Q: How does a nanobody grip a surface where greasy side chains lie between exposed strand backbone and a charged helix? That is the problem on this DUF7678 domain-containing protein.

Target: MWSEGILTGPKTGVPYKYWVKHYEEGSEFGIDGGRISKLTIRRLNDHRDLCNYDRGWDVKPAGEVRAVYAMILEKYN

Starting nanobody: QVQLQESGGGLVQAGGSLRLSCAASGNISRSTYMGWYRQAPGKEREFVAGILASLTEYADSVKGRFTISRDNAKNTVYLQMNSLKPEDTAVYYCAANFFGVIGPYWGQGTQVTVSS

This is the structural model for those sequences.
Amino acid sequence: MWSEGILTGPKTGVPYKYWVKHYEEGSEFGIDGGRISKLTIRRLNDHRDLCNYDRGWDVKPAGEVRAVYAMILEKYN
Amino acid sequence: QVQLQESGGGLVQAGGSLRLSCAASGNISRSTYMGWYRQAPGKEREFVAGILASLTEYADSVKGRFTISRDNAKNTVYLQMNSLKPEDTAVYYCAANFFGVIGPYWGQGTQVTVSS
Repeated sequence: MWSEGILTGPKTGVPYKYWVKHYEEGSEFGIDGGRISKLTIRRLNDHRDLCNYDRGWDVKPAGEVRAVYAMILEKYN
Repeated sequence: QVQLQESGGGLVQAGGSLRLSCAASGNISRSTYMGWYRQAPGKEREFVAGILASLTEYADSVKGRFTISRDNAKNTVYLQMNSLKPEDTAVYYCAANFFGVIGPYWGQGTQVTVSS
């Protein structure tokens, strides 16, 4: 199942877009064995991908993106 | 919609303590990022502390002196401010960040004044 949305960065106020593929059950492919198998977080003012997980880490969240990432995990993982 | 109301501000001597409260009217969930911000005269509003479920974050200038916490049963977020300094003088704002909303919901602010 795919979900997407917008979140505001809590320190900068800039909008981020996210795309998340999630399941009803956790798996070995999920983040921390959780339900999320794919996640992208994109900063909308410069369109840079600042978090990317695809059954494994590609780009880990850093800075305030860790807060945006934590919100998404709390909701979907 | 959510309305946020800060309380607990006031005048305190340097080295003293204050506890700020932010009561939310409306639904706050585990995925709602709650934060405290402050704005001193002539300066831009700055991040102070934030909380989400098990995650807490602090500005470097307040680490070890301030503690953020939340009481989900009371729909309230707190900021415990210890070892206060004159430089902590500001209006303190509570804010809530939700999914699907651009920008946070802001409270009206509460004044904290730290005298030397």

A: It has to bury the nonpolar groups while satisfying the polar ones. Initially, binder Phe99 in CDR3 sits among the target's Leu7, Tyr18, Met71, Ile72 and Lys75, and the neighbouring backbone hydrogen-bonds to target Ile6 and Thr8. Binder Arg30 and Glu57 form salt bridges with target Glu74 and Lys11. Numbering is sequential, not by an antibody scheme. All structures and binding changes here are computed, not measured in the lab.

Q: Does the binder stick better with methionine in place of Tyr33, lysine in place of Ala53 and tryptophan in place of Phe99?

A: No, predicted binding is far worse. Tyr33 in CDR1 had covered target Pro10, Ala67 and Met71, while Ala53 in CDR2 grazed Glu74. Tryptophan may overfill Phe99's pocket, but this candidate has no reliable pose to show it.

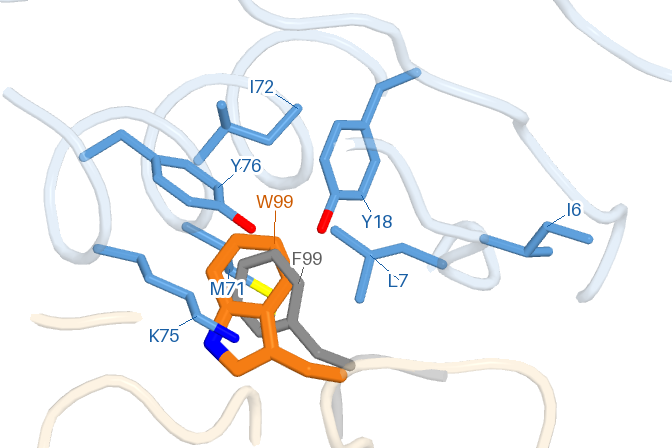
Tryptophan in place of Phe99 near target Leu7, Tyr18 and Met71, with the old side chain gray, the new orange and target residues blue. Throughout, dashed lines are the polar contacts of just the one model drawn; the text counts only contacts that most of the models share.

Q: Would histidine in place of Arg30 and alanine in place of Phe99 beat the current lead?

A: Probably not; it is predicted to fall far short. Histidine in CDR1 still touches target Glu74 but loses the salt bridge. Alanine keeps only Lys75 of the pocket residues, presumably leaving a hydrophobic hollow unfilled.

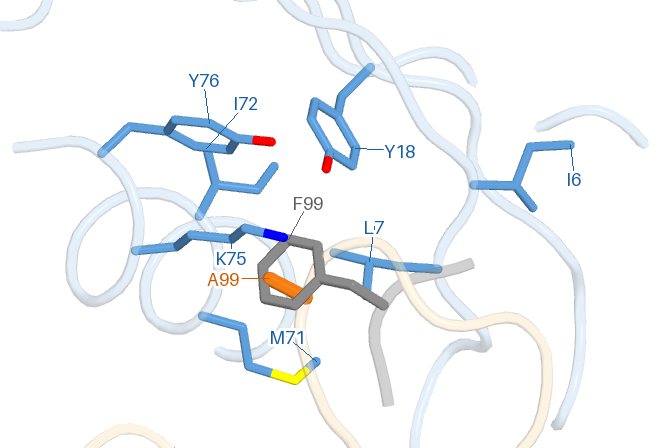
Alanine in place of Phe99, with target Leu7, Tyr18, Met71 and Lys75.

Q: Do lysine in place of Leu55 and serine in place of Pro104 strengthen or weaken the complex?

A: They weaken it greatly in the prediction. Leu55 in CDR2 had brushed target Ala67 and Ala70, whereas lysine finds no stable partner. Serine in CDR3 skims target Thr8 as proline did. Elsewhere, binder Gly100 loses its backbone bond to target Ile6, and binder Ser31 leaves the helix.

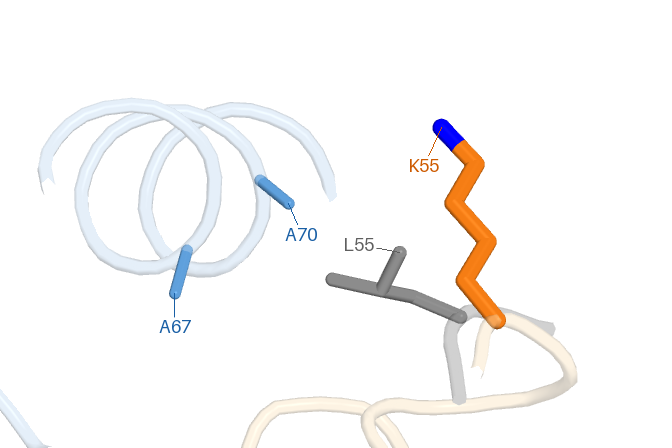
Lysine in place of Leu55, with target Ala67 and Ala70.

Q: What's the likely effect of aspartate in place of Ser31 and glycine in place of Leu52?

A: Likely a large loss in binding, with no dependable pose. Ser31 had rested against target Glu74 and Lys75, and Leu52 in CDR2 against Ala70 and Met71. Glycine has no side chain to cover that nonpolar patch, which may contribute.

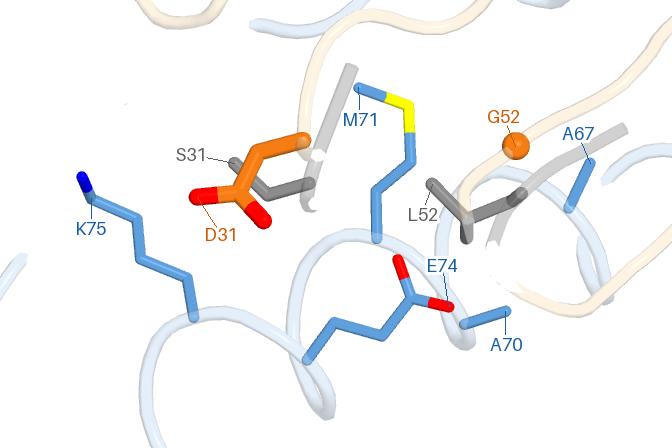
Aspartate in place of Ser31 and glycine in place of Leu52, with target Ala70, Met71, Glu74 and Lys75.

Q: Do tyrosine in place of Leu52 and serine in place of Gly103 improve the grip?

A: No, predicted binding is much worse, and the pose is uncertain. A ring may crowd target Ala70 and Met71, or a side chain at CDR3 position 103 may disturb its backbone bond to target Thr8.

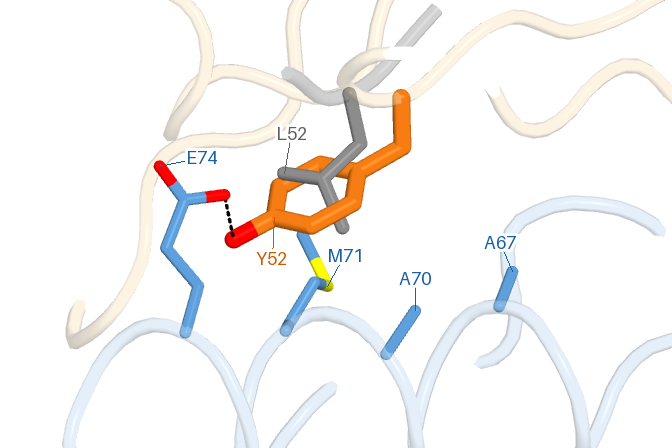
Tyrosine in place of Leu52, with target Ala67, Ala70, Met71 and Glu74.

Q: Would a candidate with asparagine in place of Arg30 and tyrosine in place of Phe98 outdo the current lead?

A: Probably not; it is expected to fall short. Short, neutral asparagine cannot keep the salt bridge to target Glu74. CDR3 position 98 stays peripheral, grazing target Met71 instead of Leu7, and Gly100's backbone bond disappears again.

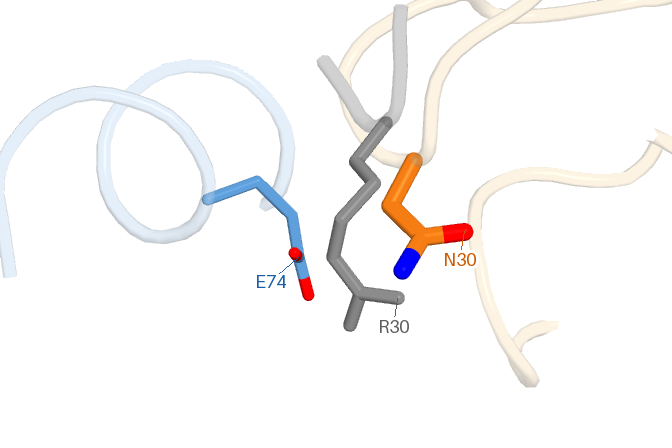
Asparagine in place of Arg30, with target Glu74.

Q: Is the complex stronger or weaker with leucine in place of Phe99 and leucine in place of Val101?

A: It is predicted to be stronger, and this becomes the current lead. Leu99 reaches the same pocket residues as phenylalanine, so the ring seems dispensable. The backbone at 101 now bonds to target Ile6 instead of Thr8, suggesting the loop settles differently along the strand. Neither swap can be credited alone.

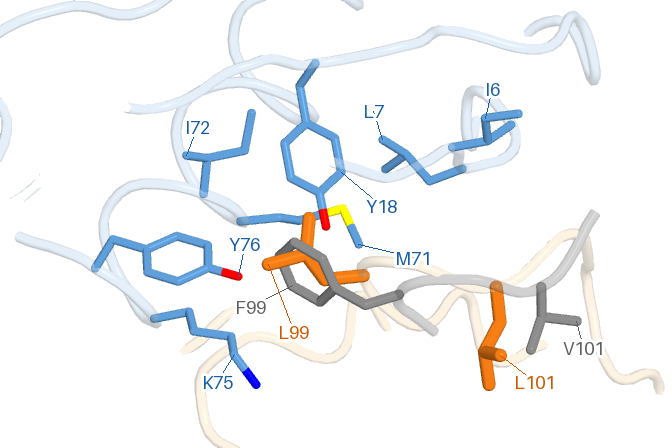
Leucine in place of both Phe99 and Val101, with target Ile6, Leu7, Tyr18 and Met71.

Q: What should follow from arginine in place of Tyr33, proline in place of Leu99 and isoleucine in place of Gly103?

A: Likely a large loss in binding, and no trustworthy pose emerges. Arginine brings charge to the nonpolar patch Tyr33 covered. Proline and isoleucine may restrict a loop that filled the pocket and bonded to target Thr8.

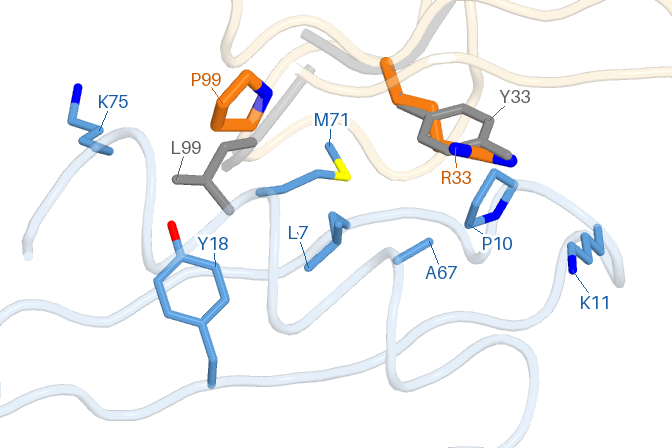
Proline in place of Leu99 and arginine in place of Tyr33, overlaid on the earlier design's pose, with target Leu7, Pro10 and Met71.

Q: Does the binder hold better with valine in place of Leu52 and leucine in place of Ile102?

A: Yes, predicted binding improves, and both swaps are carried forward. Valine keeps target Ala70 and Met71 but gives up Glu74, while binder Ala53 and Leu55 settle against the helix, perhaps because valine leaves room. In CDR3, Leu102 extends isoleucine's contact with target Ile6 to Leu7 and Pro15.

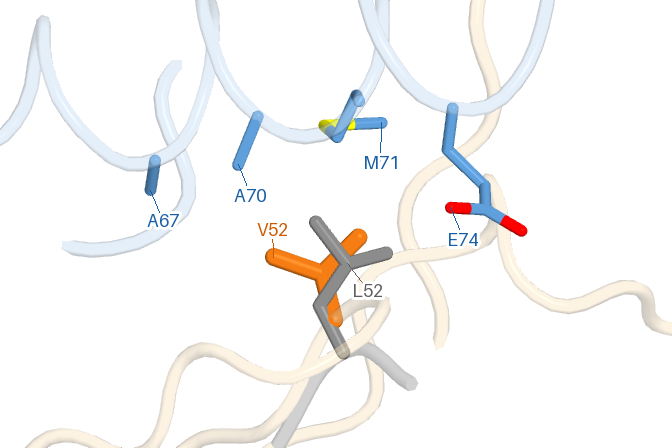
Valine in place of Leu52, with target Ala67, Ala70, Met71 and Glu74.

Q: If built, would proline in place of Leu55, valine in place of Leu99 and arginine in place of Gly100 beat the current lead?

A: Probably not; the candidate is predicted to trail badly and lacks a credible pose. Valine may be too short for the pocket. Leu55's packing on the target's helix and Gly100's bond to target Ile6 are also at risk, so the cause is unclear.

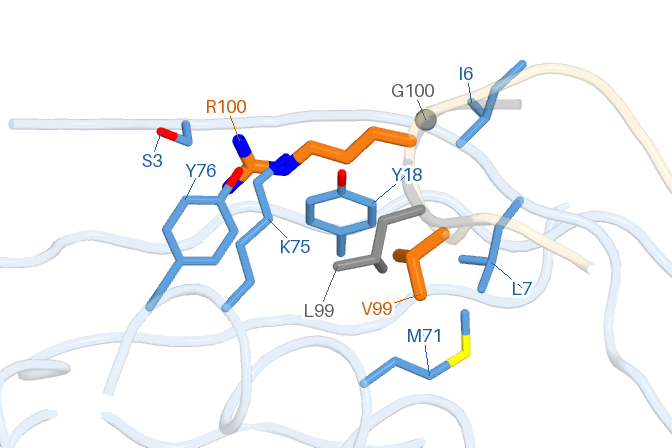
Valine in place of Leu99 and arginine in place of Gly100, overlaid on the earlier design's pose, with target Ile6, Leu7 and Tyr18.

Q: Do glycine in place of Ala53, phenylalanine in place of Asn97 and methionine in place of Leu101 strengthen or weaken the complex?

A: They strengthen it in the prediction, making this the current lead. In CDR3, asparagine had touched target Pro10, and phenylalanine covers Thr8 too. Aromatic rings pack well on proline, which may help, though no swap is isolated. Met101 keeps the backbone bond to target Ile6, and Gly53 eases away from Glu74.

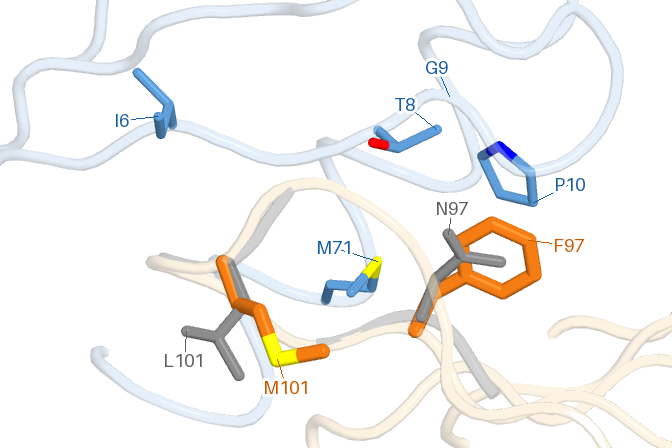
Phenylalanine in place of Asn97 and methionine in place of Leu101, with target Ile6, Thr8 and Pro10.

Q: What's the likely effect of leucine in place of Val52 and alanine in place of Met101?

A: Likely a loss in binding. Both positions keep their contacts, so those explain little. Binder Leu55 does lose target Ala70, consistent with a bulkier residue at 52 getting in its way.

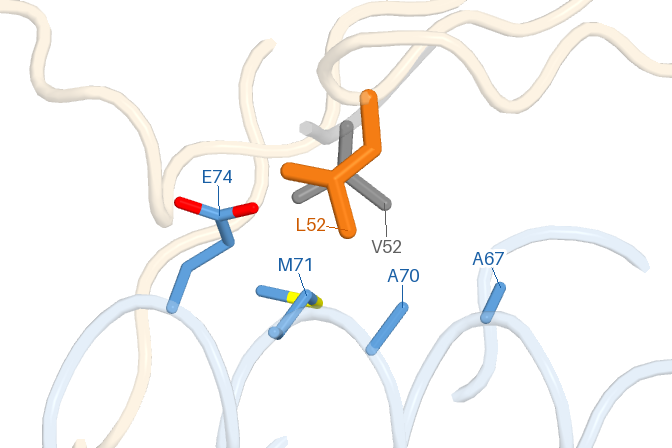
Leucine in place of Val52, with target Ala67, Ala70 and Met71.

Q: Does the binder stick better with leucine in place of Tyr33, glutamine in place of Phe98 and alanine in place of Leu102?

A: No, predicted binding is worse. Leucine keeps tyrosine's partners and position 98 remains marginal. Alanine gains a backbone bond to target Thr8 but gives up packing on Ile6, Leu7 and Pro15, plausibly the greater cost. A new salt bridge from binder Glu57 to target Arg66 does not rescue it.

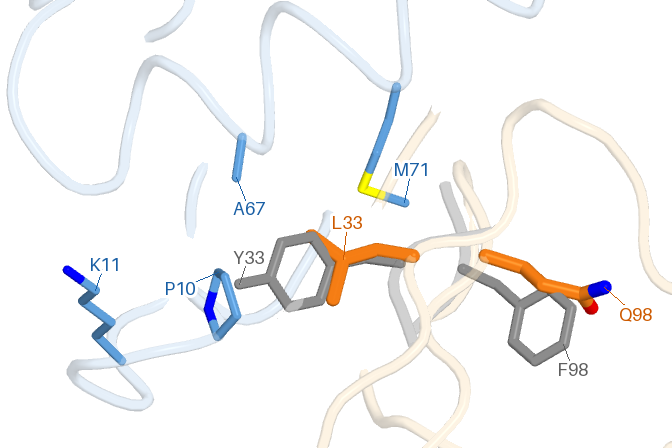
Leucine in place of Tyr33 and glutamine in place of Phe98, with target Pro10, Ala67 and Met71.

Q: Would glycine in place of Tyr33 and serine in place of Leu99 overtake the current lead?

A: Probably not; it is expected to fall far behind. Glycine only skims target Met71, abandoning Pro10 and Ala67. Serine touches target Leu7 and hydrogen-bonds to Tyr18, apparently a poor trade for leucine's buried surface. Binder Glu57 also loses its salt bridge to target Lys11.

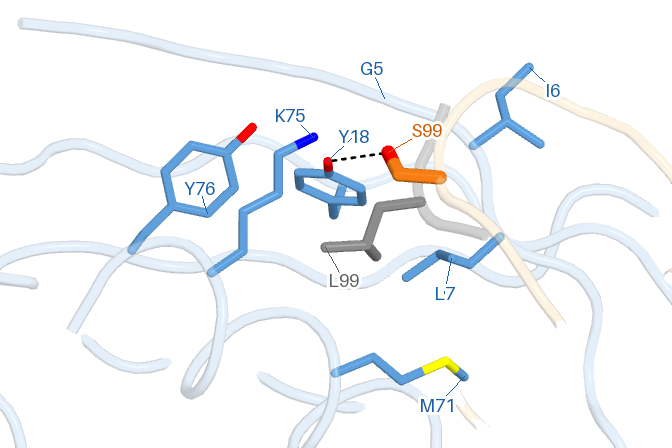
Serine in place of Leu99, with target Leu7, Tyr18, Met71 and Lys75.

Q: Do glutamate in place of Ser31 and histidine in place of Leu55 tighten or loosen the complex?

A: Neither, by prediction, so the current lead stays. Glutamate touches target Glu74 and Lys75 as serine did, without a salt bridge. Histidine keeps target Ala67 and Ala70 and adds Arg66. Both positions seem to allow some variety.

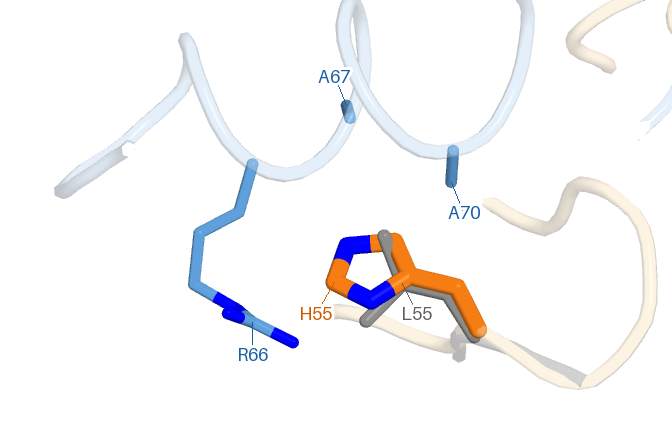
Histidine in place of Leu55, with target Arg66, Ala67 and Ala70.

Q: What's the likely effect of tryptophan in place of Tyr33, tryptophan in place of Phe97 and tyrosine in place of Leu102?

A: Likely a large loss in binding. Trp33 keeps tyrosine's partners, Trp97 hydrogen-bonds to target Thr8, and Tyr102 trades target Leu7 for Thr8. However, Gly100 loses its backbone bond to target Ile6, so the combined bulk may push the loop off the strand.

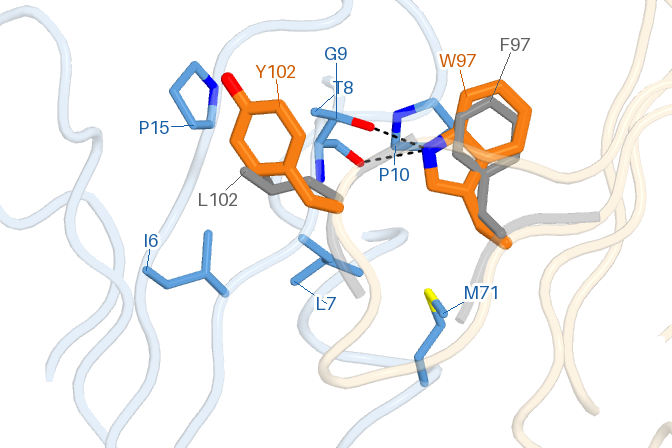
Tryptophan in place of Phe97 and tyrosine in place of Leu102, with target Ile6, Thr8, Pro10 and Pro15.

Q: Is the grip better with glycine in place of Ser54, threonine in place of Leu55 and phenylalanine in place of Leu99?

A: No, predicted binding is worse. In CDR2, glycine loses serine's faint touch on target Glu74, and threonine keeps only a trace of leucine's helix contact. Phenylalanine reaches the same pocket residues, but binder Gly100 and Met101 lose their bonds to target Ile6, perhaps because the ring displaces the loop.

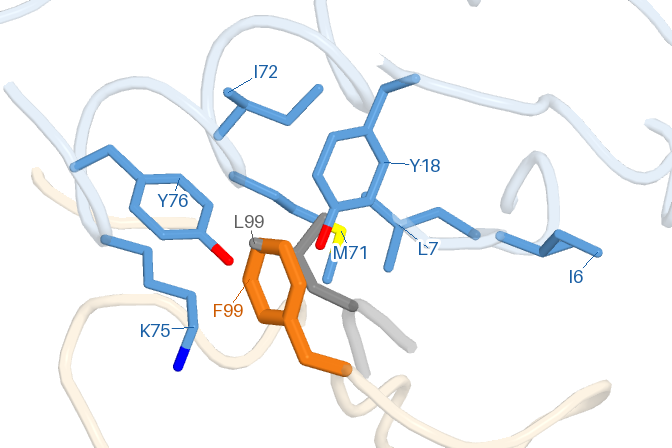
Phenylalanine in place of Leu99, with target Ile6, Leu7, Tyr18 and Met71.

Q: Which design comes out best?

A: The one carrying Val52, Gly53, Phe97, Leu99, Met101 and Leu102. It is predicted to bind far better than the start, with a confidently modelled interface.

Final nanobody: QVQLQESGGGLVQAGGSLRLSCAASGNISRSTYMGWYRQAPGKEREFVAGIVGSLTEYADSVKGRFTISRDNAKNTVYLQMNSLKPEDTAVYYCAAFFLGMLGPYWGQGTQVTVSS

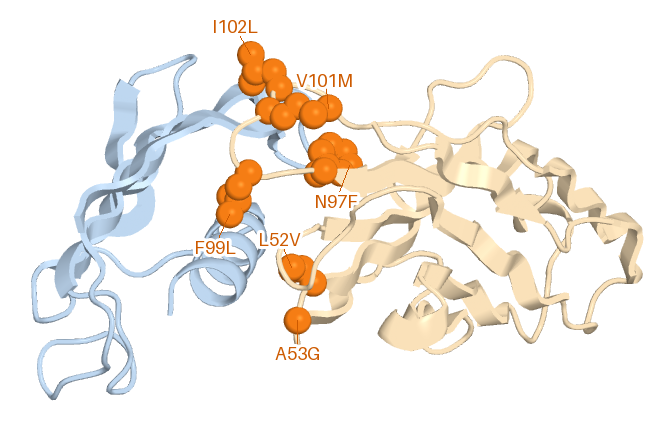
The whole final complex, target pale blue and binder pale orange, with side chains that differ from the start as orange spheres.

Q: What does this target want from a binder?

A: The predictions favor well-fitted hydrophobic side chains. That means leucine at 99 for the target pocket around Leu7, Tyr18 and Met71, leucine at 102 against target Ile6 and Pro15, and phenylalanine at 97 with tyrosine at 33 around target Pro10. Compact valine at 52 and leucine or histidine at 55 suit the target's helix.

They also favor backbone bonds from binder positions 100, 101 and 103 to the target's strand, with glycine kept at 100 and 103, and salt bridges from binder Arg30 and Glu57. Since swaps always come in groups, individual preferences are inferences. On that footing, avoid tiny residues, proline or tryptophan at 99, glycine or a ring at 52, replacing Tyr33 or Arg30, and piling large aromatics against the strand.